Client: The target is the cell fate regulator YlbF from Alicyclobacillus, of the YheA/YmcA/DUF963 family.

Target sequence: MNPYDHAHALARAMQAWEPYQRAKRAKEAIERDEPTKQMVLDFYRRQYQLEAKRLRGEEPTQEELETLRRLSEIVQLHQDARAYLEADLELQRLWMDIQRIVAEPLEDVRLWSLDDIMREMGRES

Starting minibinder: SEAERLIREARILMKRAPEAFAYYERKAVEDGENADFYERLAYSLYGHRTGAAFSLLRRAEEILRRQ

A model of the two together, with the target as the first chain:
Amino acid sequence: MNPYDHAHALARAMQAWEPYQRAKRAKEAIERDEPTKQMVLDFYRRQYQLEAKRLRGEEPTQEELETLRRLSEIVQLHQDARAYLEADLELQRLWMDIQRIVAEPLEDVRLWSLDDIMREMGRES
Amino acid sequence: SEAERLIREARILMKRAPEAFAYYERKAVEDGENADFYERLAYSLYGHRTGAAFSLLRRAEEILRRQ
């Protein structure tokens, strides 16, 4: 079986895996309660807004980080919101782990790191 | 074209995701008291940006197949 067939099988396995199913159930639960859904969406929007500022060169202040942290604690007091945030986090960890596993063999066949060459050329800071 | 715009946006998201992860992972090390919060933020920003990039690429592929 070629790598493409295995990749499709992996996608199906991920959909059947408990972390995925938990995330799906948690999403369905918060969609039944619009105020809870909007609270969770607002939390994610604030995360992305803060990160967008960072990528424009504006480092997050301690006040901004503390405000987001307090919002996280408040949102997690709601059972359905907490369940969704925990399920989503586990799913993102799974996603990153899978990316690392499939990427590792590619690094093994390189003669040198592109990052090292780009840093040596002075084009990244 | 719309497909080309979606591909450009996906590339930006893919480039930025590792940067976000690394930044907040360093914060987790520097501020161990809040490490759990920073680790959650690192994974959230990475996962959602790469997921969005692949969604944009899927949409671009659909547009190109209809042409």

Consultant: All structures and outcomes here are computed rather than measured, with each effect judged by comparing predicted interfaces.

Client: What does Arg49→Lys do in the binder's second helix?

Consultant: It ranks better than the starting design. Arg49 only brushes the target's Tyr48, Glu51, Ala52 and Leu55, whereas lysine settles against Glu51 and forms a salt bridge. Both side chains are positive, so the gain probably comes from where lysine places its charge. The binder's His48 loses contact with the target's Gln92, but this variant still becomes the running best.

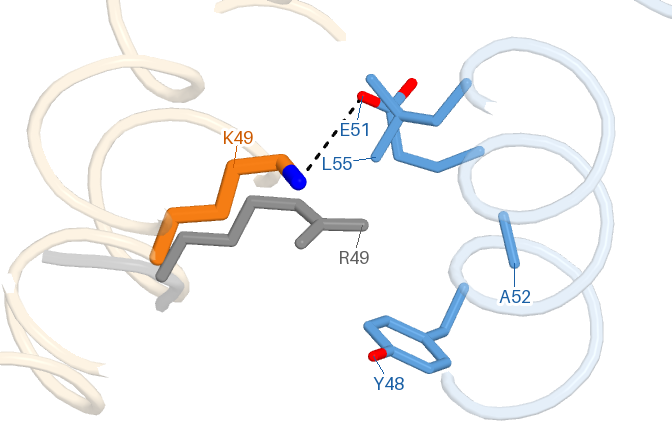
Arg49→Lys, with the old side chain in gray, the new one in orange and the target's Tyr48, Glu51, Ala52 and Leu55 in blue. Throughout, dashed lines are the polar contacts of just the one model drawn; a bond that most other predictions lack is treated as absent in the text.

Client: With Lys49 in place, what about Arg40→Phe in the same helix?

Consultant: That ranks far worse, and no reliable binding arrangement is predicted. Arg40 forms a salt bridge with the target's Glu86 and lies against Leu89. Phenylalanine could offer a nonpolar surface to the leucine, but it has neither arginine's charge nor its flexibility, and either loss may matter. Arg40 stays.

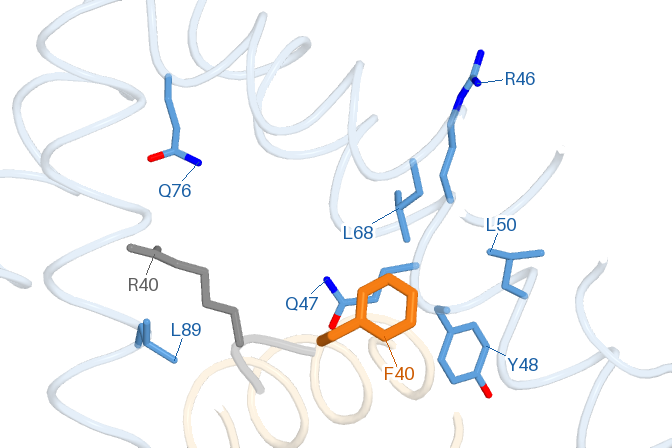
Arg40→Phe laid onto the earlier design's pose, with target residues including Gln47, Leu68, Gln76 and Leu89.

Client: How does Phe37→Ile compare with the running best?

Consultant: It is predicted to be strongly deleterious, leaving the binder's placement uncertain. Phe37, early in the second helix, rests against the target's Leu68 and Arg69. Isoleucine is also hydrophobic, but it is shorter and branched near the backbone, so it probably cannot cover the surface that a flat ring does.

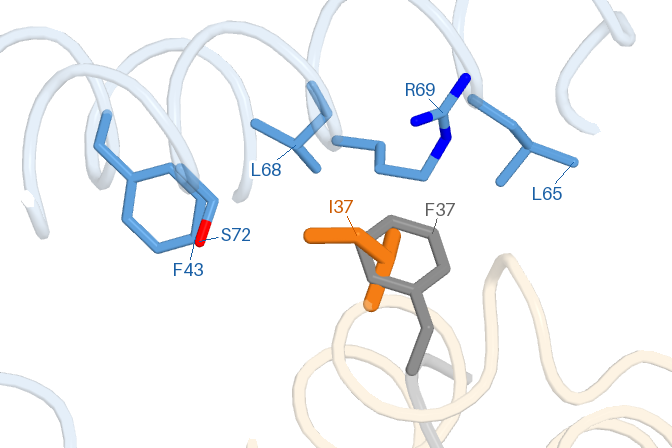
Phe37→Ile, with target residues including Leu65, Leu68, Arg69 and Ser72.

Client: And Phe54→Leu, farther along that helix?

Consultant: This variant ranks far below the running best. Phe54 leans on the target's Trp95, and with leucine there is no longer a trustworthy model of the complex. Leucine's shorter, forked side chain may fit poorly against the broad tryptophan ring, though that is an inference from the original contact alone.

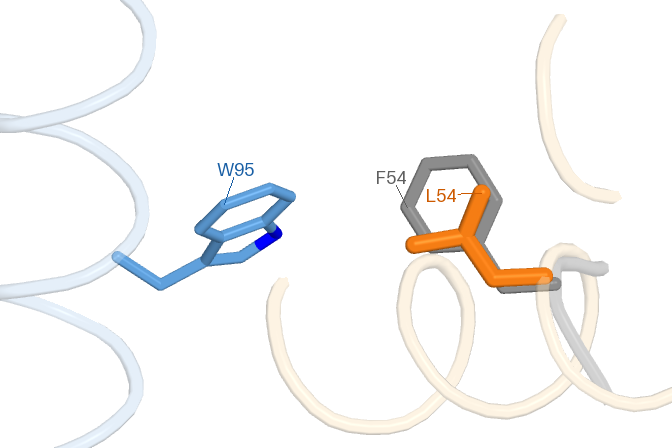
Phe54→Leu laid onto the earlier design's pose, with the target's Trp95.

Client: What happens with Tyr46→Glu?

Consultant: The prediction is strongly deleterious, with no settled position for the binder. Tyr46, in the middle of the second helix, lies against the target's Met96 and Gln99 and hydrogen-bonds to Gln99. Glutamate can accept hydrogen bonds, but it replaces a large ring with a shorter, charged group, likely a poor neighbor for methionine.

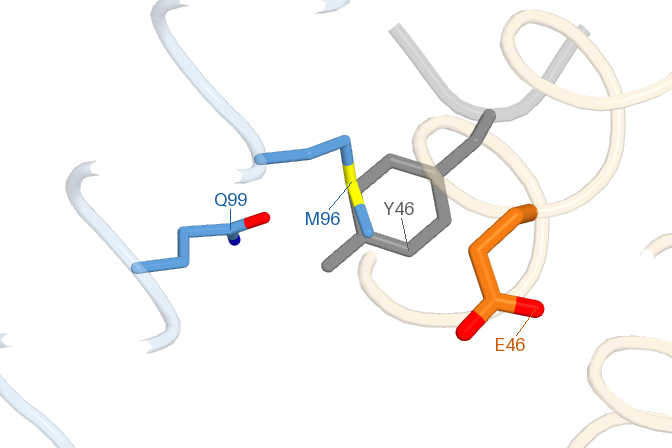
Tyr46→Glu, with the target's Met96 and Gln99.

Client: What about a hydrophobic residue there, Tyr46→Ile?

Consultant: It also ranks far worse, and the modelled complex is again unreliable. Isoleucine could suit the target's Met96 chemically, but it lacks tyrosine's reach and has no side-chain group to hydrogen-bond with Gln99. Glutamate's charge therefore seems unlikely to be the whole explanation at this position.

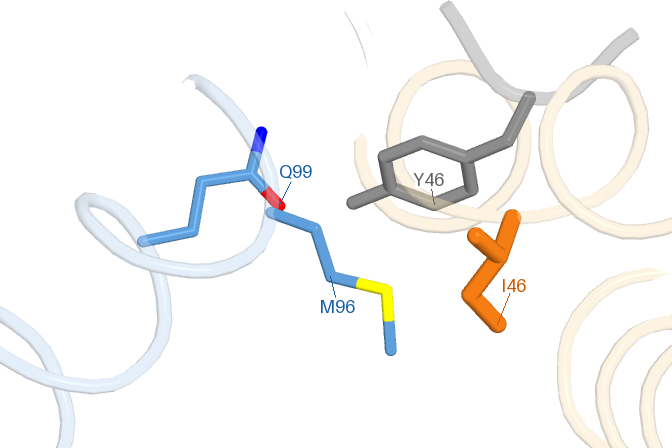
Tyr46→Ile, with the target's Met96 and Gln99.

Client: And Tyr46→Leu?

Consultant: Leucine ranks far worse too, with no dependable docking predicted. It generally suits a helix better than isoleucine, so helix preference alone is a weak explanation. All three replacements remove the ring and hydroxyl that meet the target's Met96 and Gln99, and they cannot tell us which feature matters more. Tyr46 is kept.

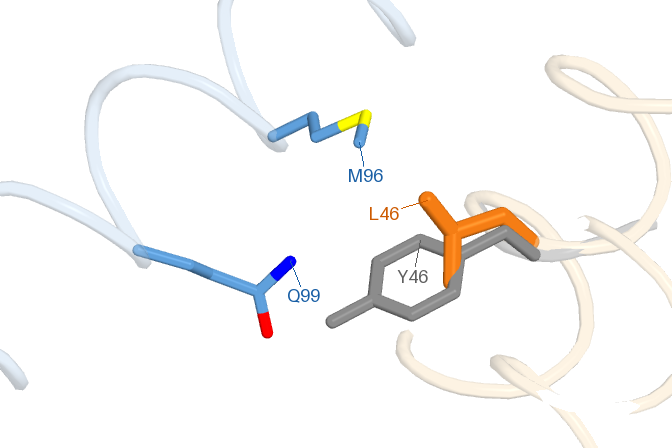
Tyr46→Leu, with the target's Met96 and Gln99.

Client: In the binder's first helix, what does Tyr23→Leu do?

Consultant: A large deleterious effect is predicted, and the binder's position becomes doubtful. Tyr23 sits against Arg54 at the end of a target helix and against Glu59 and Pro60 in the adjoining loop, with a hydrogen bond to Glu59. Aromatic rings pair well with arginine and proline. Leucine probably fills this corner less well, and its side chain cannot make the hydrogen bond.

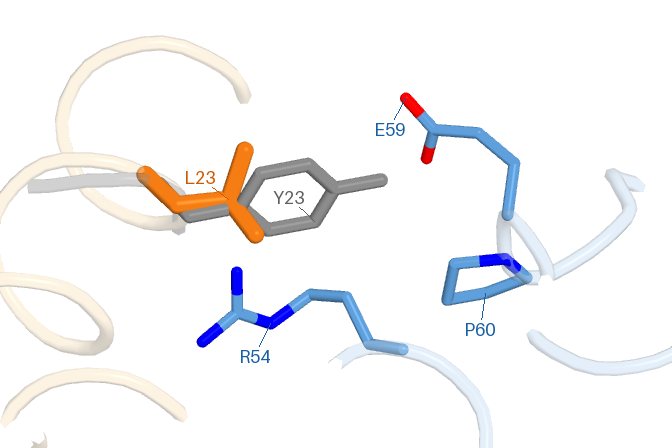
Tyr23→Leu laid onto the earlier design's pose, with the target's Arg54, Glu59 and Pro60.

Client: Back in the second helix, how does Ser44→Thr fare?

Consultant: It is predicted to be beneficial. Serine hydrogen-bonds to the target's Gln47, while threonine in this model gives up that bond and nestles against the target's Tyr44. The binder's His48 also regains its contact with Gln92. Threonine's extra methyl group plausibly fills a little space that serine leaves open. The running best now carries Thr44 and Lys49.

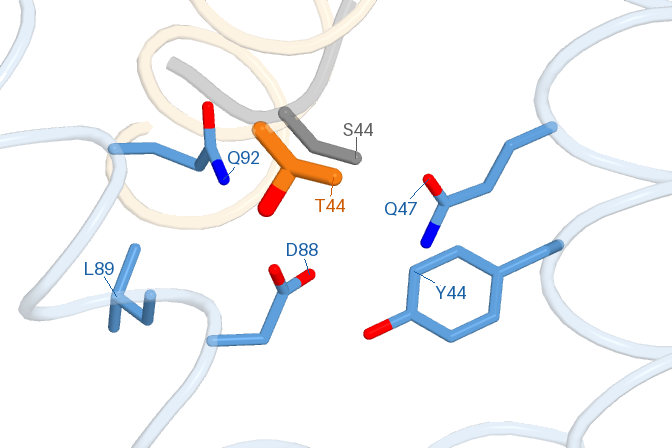
Ser44→Thr, with the target's Tyr44, Gln47, Asp88, Leu89 and Gln92.

Client: What does Arg40→Phe do on this new background?

Consultant: Once more it ranks far worse, with no credible placement on the target. In the running best, Arg40 lies against the target's Leu89 without the salt bridge to Glu86. Losing that bridge therefore cannot explain both results. Arginine's long, flexible, polar-tipped shape may simply suit this spot better than a rigid ring.

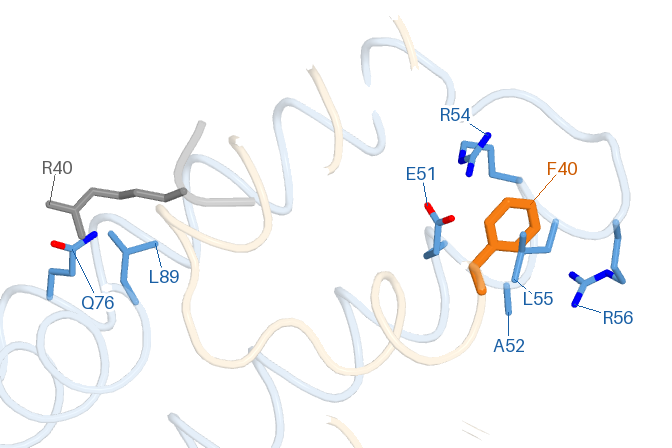
Arg40→Phe laid onto the earlier design's pose, with target residues including Glu51, Arg54, Gln76 and Leu89.

Client: And Phe37→Thr?

Consultant: That mutation is predicted to be strongly deleterious, and the complex cannot be modelled with confidence. Threonine is much smaller and more polar than the ring that meets the target's Leu68 and Arg69. Like isoleucine, it branches close to the backbone, and both results suggest that this patch needs a broader side chain with more reach.

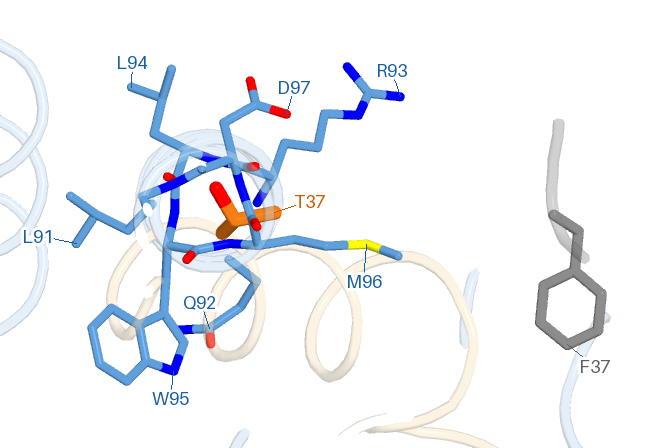
Phe37→Thr laid onto the earlier design's pose, with target residues including Gln92, Arg93, Trp95 and Met96.

Client: How about Phe54→Met?

Consultant: It is predicted to be neutral. Methionine only grazes the target's Trp95, where phenylalanine makes fuller contact, so a ring is not strictly required. Its longer, flexible chain may adapt where leucine cannot, although the contacts do not really explain the gap, and the two variants have different residues at binder position 44. The running best keeps Phe54.

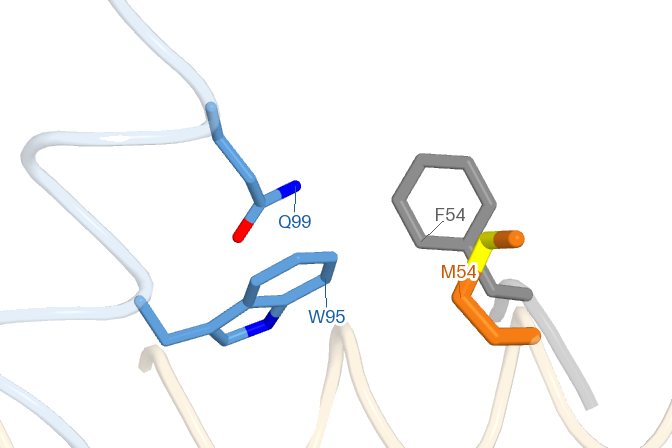
Phe54→Met, with the target's Trp95 and Gln99.

Client: What about Asn34→Thr, in the loop between the binder's helices?

Consultant: The variant ranks far worse, and its predicted docking is unreliable. Asn34 touches the target's Arg69 and hydrogen-bonds to it. Threonine can form hydrogen bonds too, but its hydroxyl sits closer to the backbone and may not reach. Asparagine also tolerates backbone shapes that threonine disfavors, so the loop itself could be affected.

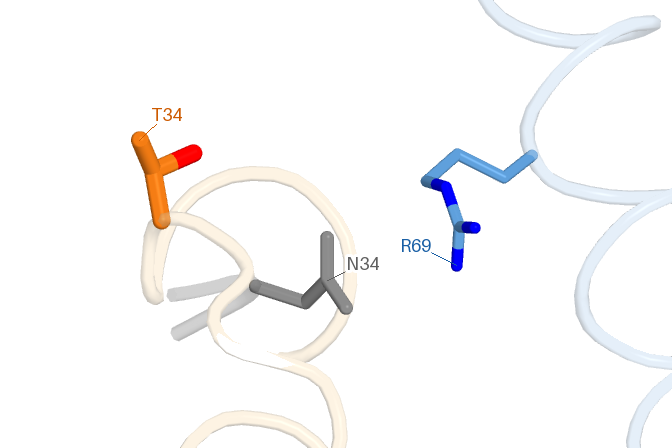
Asn34→Thr, with the target's Arg69.

Client: And Asp31→Arg, in the same loop?

Consultant: It ranks far below the running best, again without a convincing complex. Asp31 has only a glancing contact with the target's Gln62, which does not explain so large an effect. Reversing the charge and adding bulk might disturb the loop or repel the target's nearby Arg69, but both ideas are speculative.

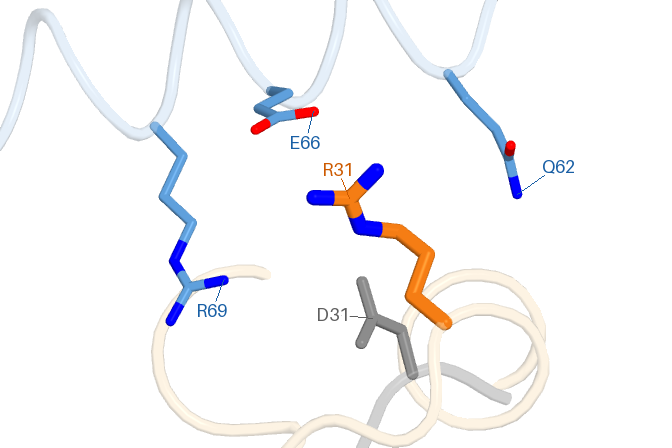
Asp31→Arg, with the target's Gln62, Glu66 and Arg69.

Client: What comes of Leu45→Arg in the second helix?

Consultant: This one ranks better. Leu45 lies against the target's Glu51, and arginine keeps that contact while adding a salt bridge to it and a hydrogen bond to Gln47, which it also touches. A polar side chain seems to suit these polar neighbors.

Elsewhere, the binder's Tyr24 gains a hydrogen bond to Glu51, and Arg40 gains one to the backbone of Leu85. There are apparent costs: the binder's Arg26 approaches the target's like-charged Arg54, and its Tyr23, Tyr38 and Leu41 lose their packing against Glu59, Leu65 and Leu68, respectively. Arg45 joins Thr44 and Lys49 in the running best.

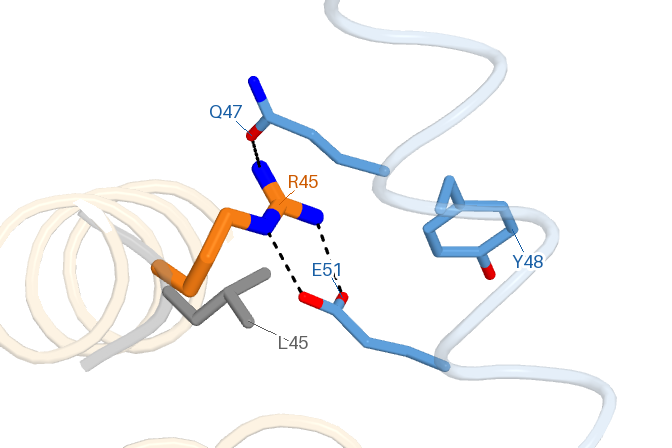
Leu45→Arg, with the target's Gln47, Tyr48 and Glu51.

Client: How does Glu25→Met in the first helix turn out?

Consultant: The ranking is essentially unchanged. Neither glutamate nor methionine makes a persistent contact with the target, which fits a neutral result. The binder's His48 loses its contact with the target's Tyr44, at no evident cost. The mutation is not carried forward.

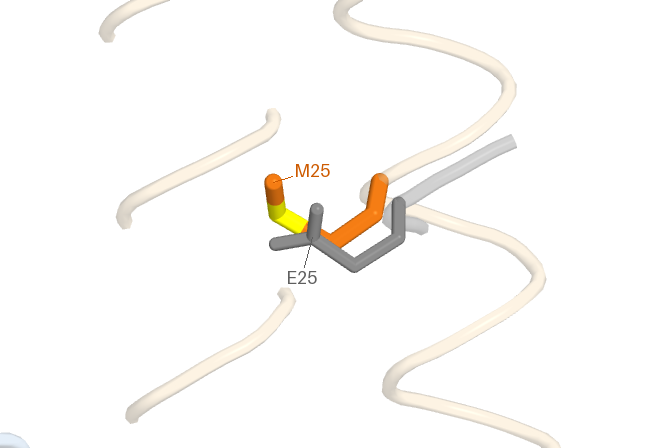
Glu25→Met, with no target residue close enough to be drawn.

Client: Returning to binder position 45, what about Arg45→Thr?

Consultant: It is predicted to be beneficial. Threonine gives up the salt bridge and the snug fit against the target's Gln47, but it keeps the hydrogen bond to Gln47 and still rests on Glu51. That hydrogen bond, which arginine and threonine make and leucine cannot, looks more important here than positive charge.

The smaller side chain may also let the binder seat more comfortably. Its Tyr23 and Tyr38 recover their contacts with the target's Glu59 and Leu65, its Arg40 now lies against Leu85, and its Arg26 is no longer close to Arg54. Thr45 replaces arginine in the running best.

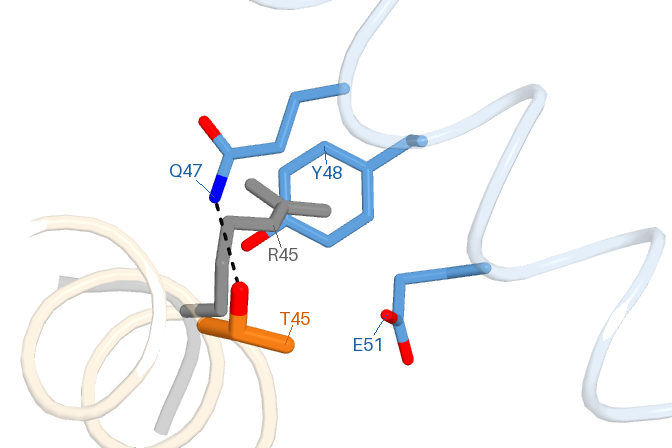
Arg45→Thr, with the target's Gln47, Tyr48 and Glu51.

Client: And Glu39→Lys, in the second helix?

Consultant: It ranks worse. Glu39 lightly touches the target's Leu89 and Arg93, while lysine makes no lasting contact. The mutation probably turns a weak attraction to Arg93 into repulsion, although no salt bridge is modelled there to begin with. Glu39 stays.

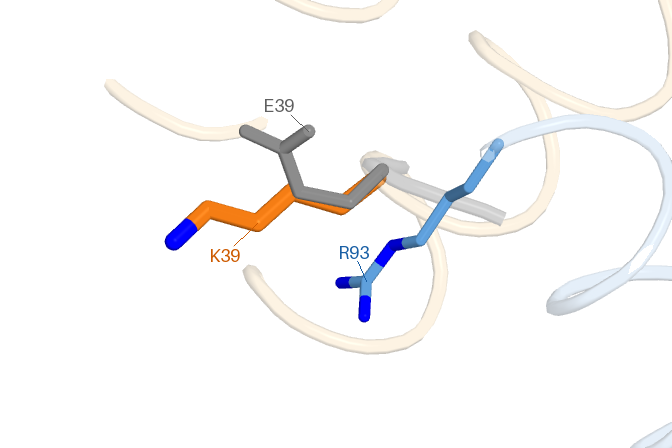
Glu39→Lys, with the target's Arg93.

Client: Which design is best overall?

Consultant: The one carrying Ser44→Thr, Leu45→Thr and Arg49→Lys. It ranks far better than the starting design, and its interface is predicted with confidence.

Its sequence: SEAERLIREARILMKRAPEAFAYYERKAVEDGENADFYERLAYTTYGHKTGAAFSLLRRAEEILRRQ

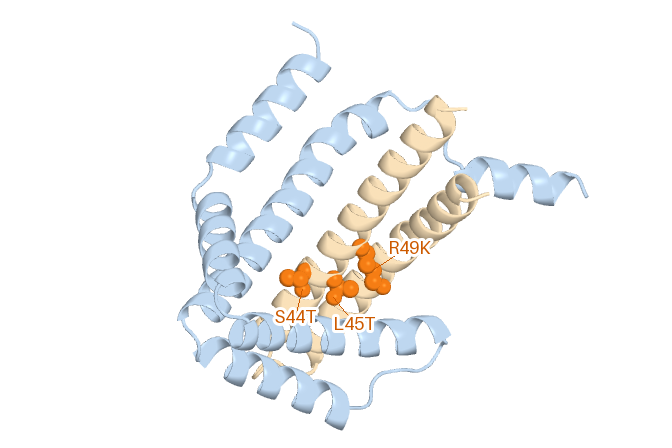
The whole final complex, with the target in pale blue, the binder in pale orange and the side chains that differ from the start as orange spheres.

Client: So what does this target want from a binder?

Consultant: The predictions favor a second helix with aromatic side chains flanking a compact, polar center. The binder's Phe37 covers the target's Leu68 and Arg69, and Tyr46 meets Met96 and Gln99. From the first helix, Tyr23 fits against the target's Arg54, Glu59 and Pro60. Binder position 54, beside Trp95, accepts phenylalanine or methionine.

In the center, threonine is favored at binder positions 44 and 45. In the final model both hydrogen-bond to the target's Gln47, with Thr44 touching Leu89 and Thr45 touching Glu51, while Lys49 supplies the salt bridge to Glu51. The predictions also favor keeping the binder's Arg40 by Leu85 and Leu89, and its Asn34 by Arg69. The binder's Tyr43, His48 and Thr50 contact the target's last long helix as well, but no variant tests them.

The predictions argue against swapping the aromatic residues for shorter, branched side chains, putting glutamate at binder position 46 or phenylalanine at 40, and replacing Asn34 with threonine. They also disfavor turning the binder's Asp31 or Glu39 positive, even though each only skims the target.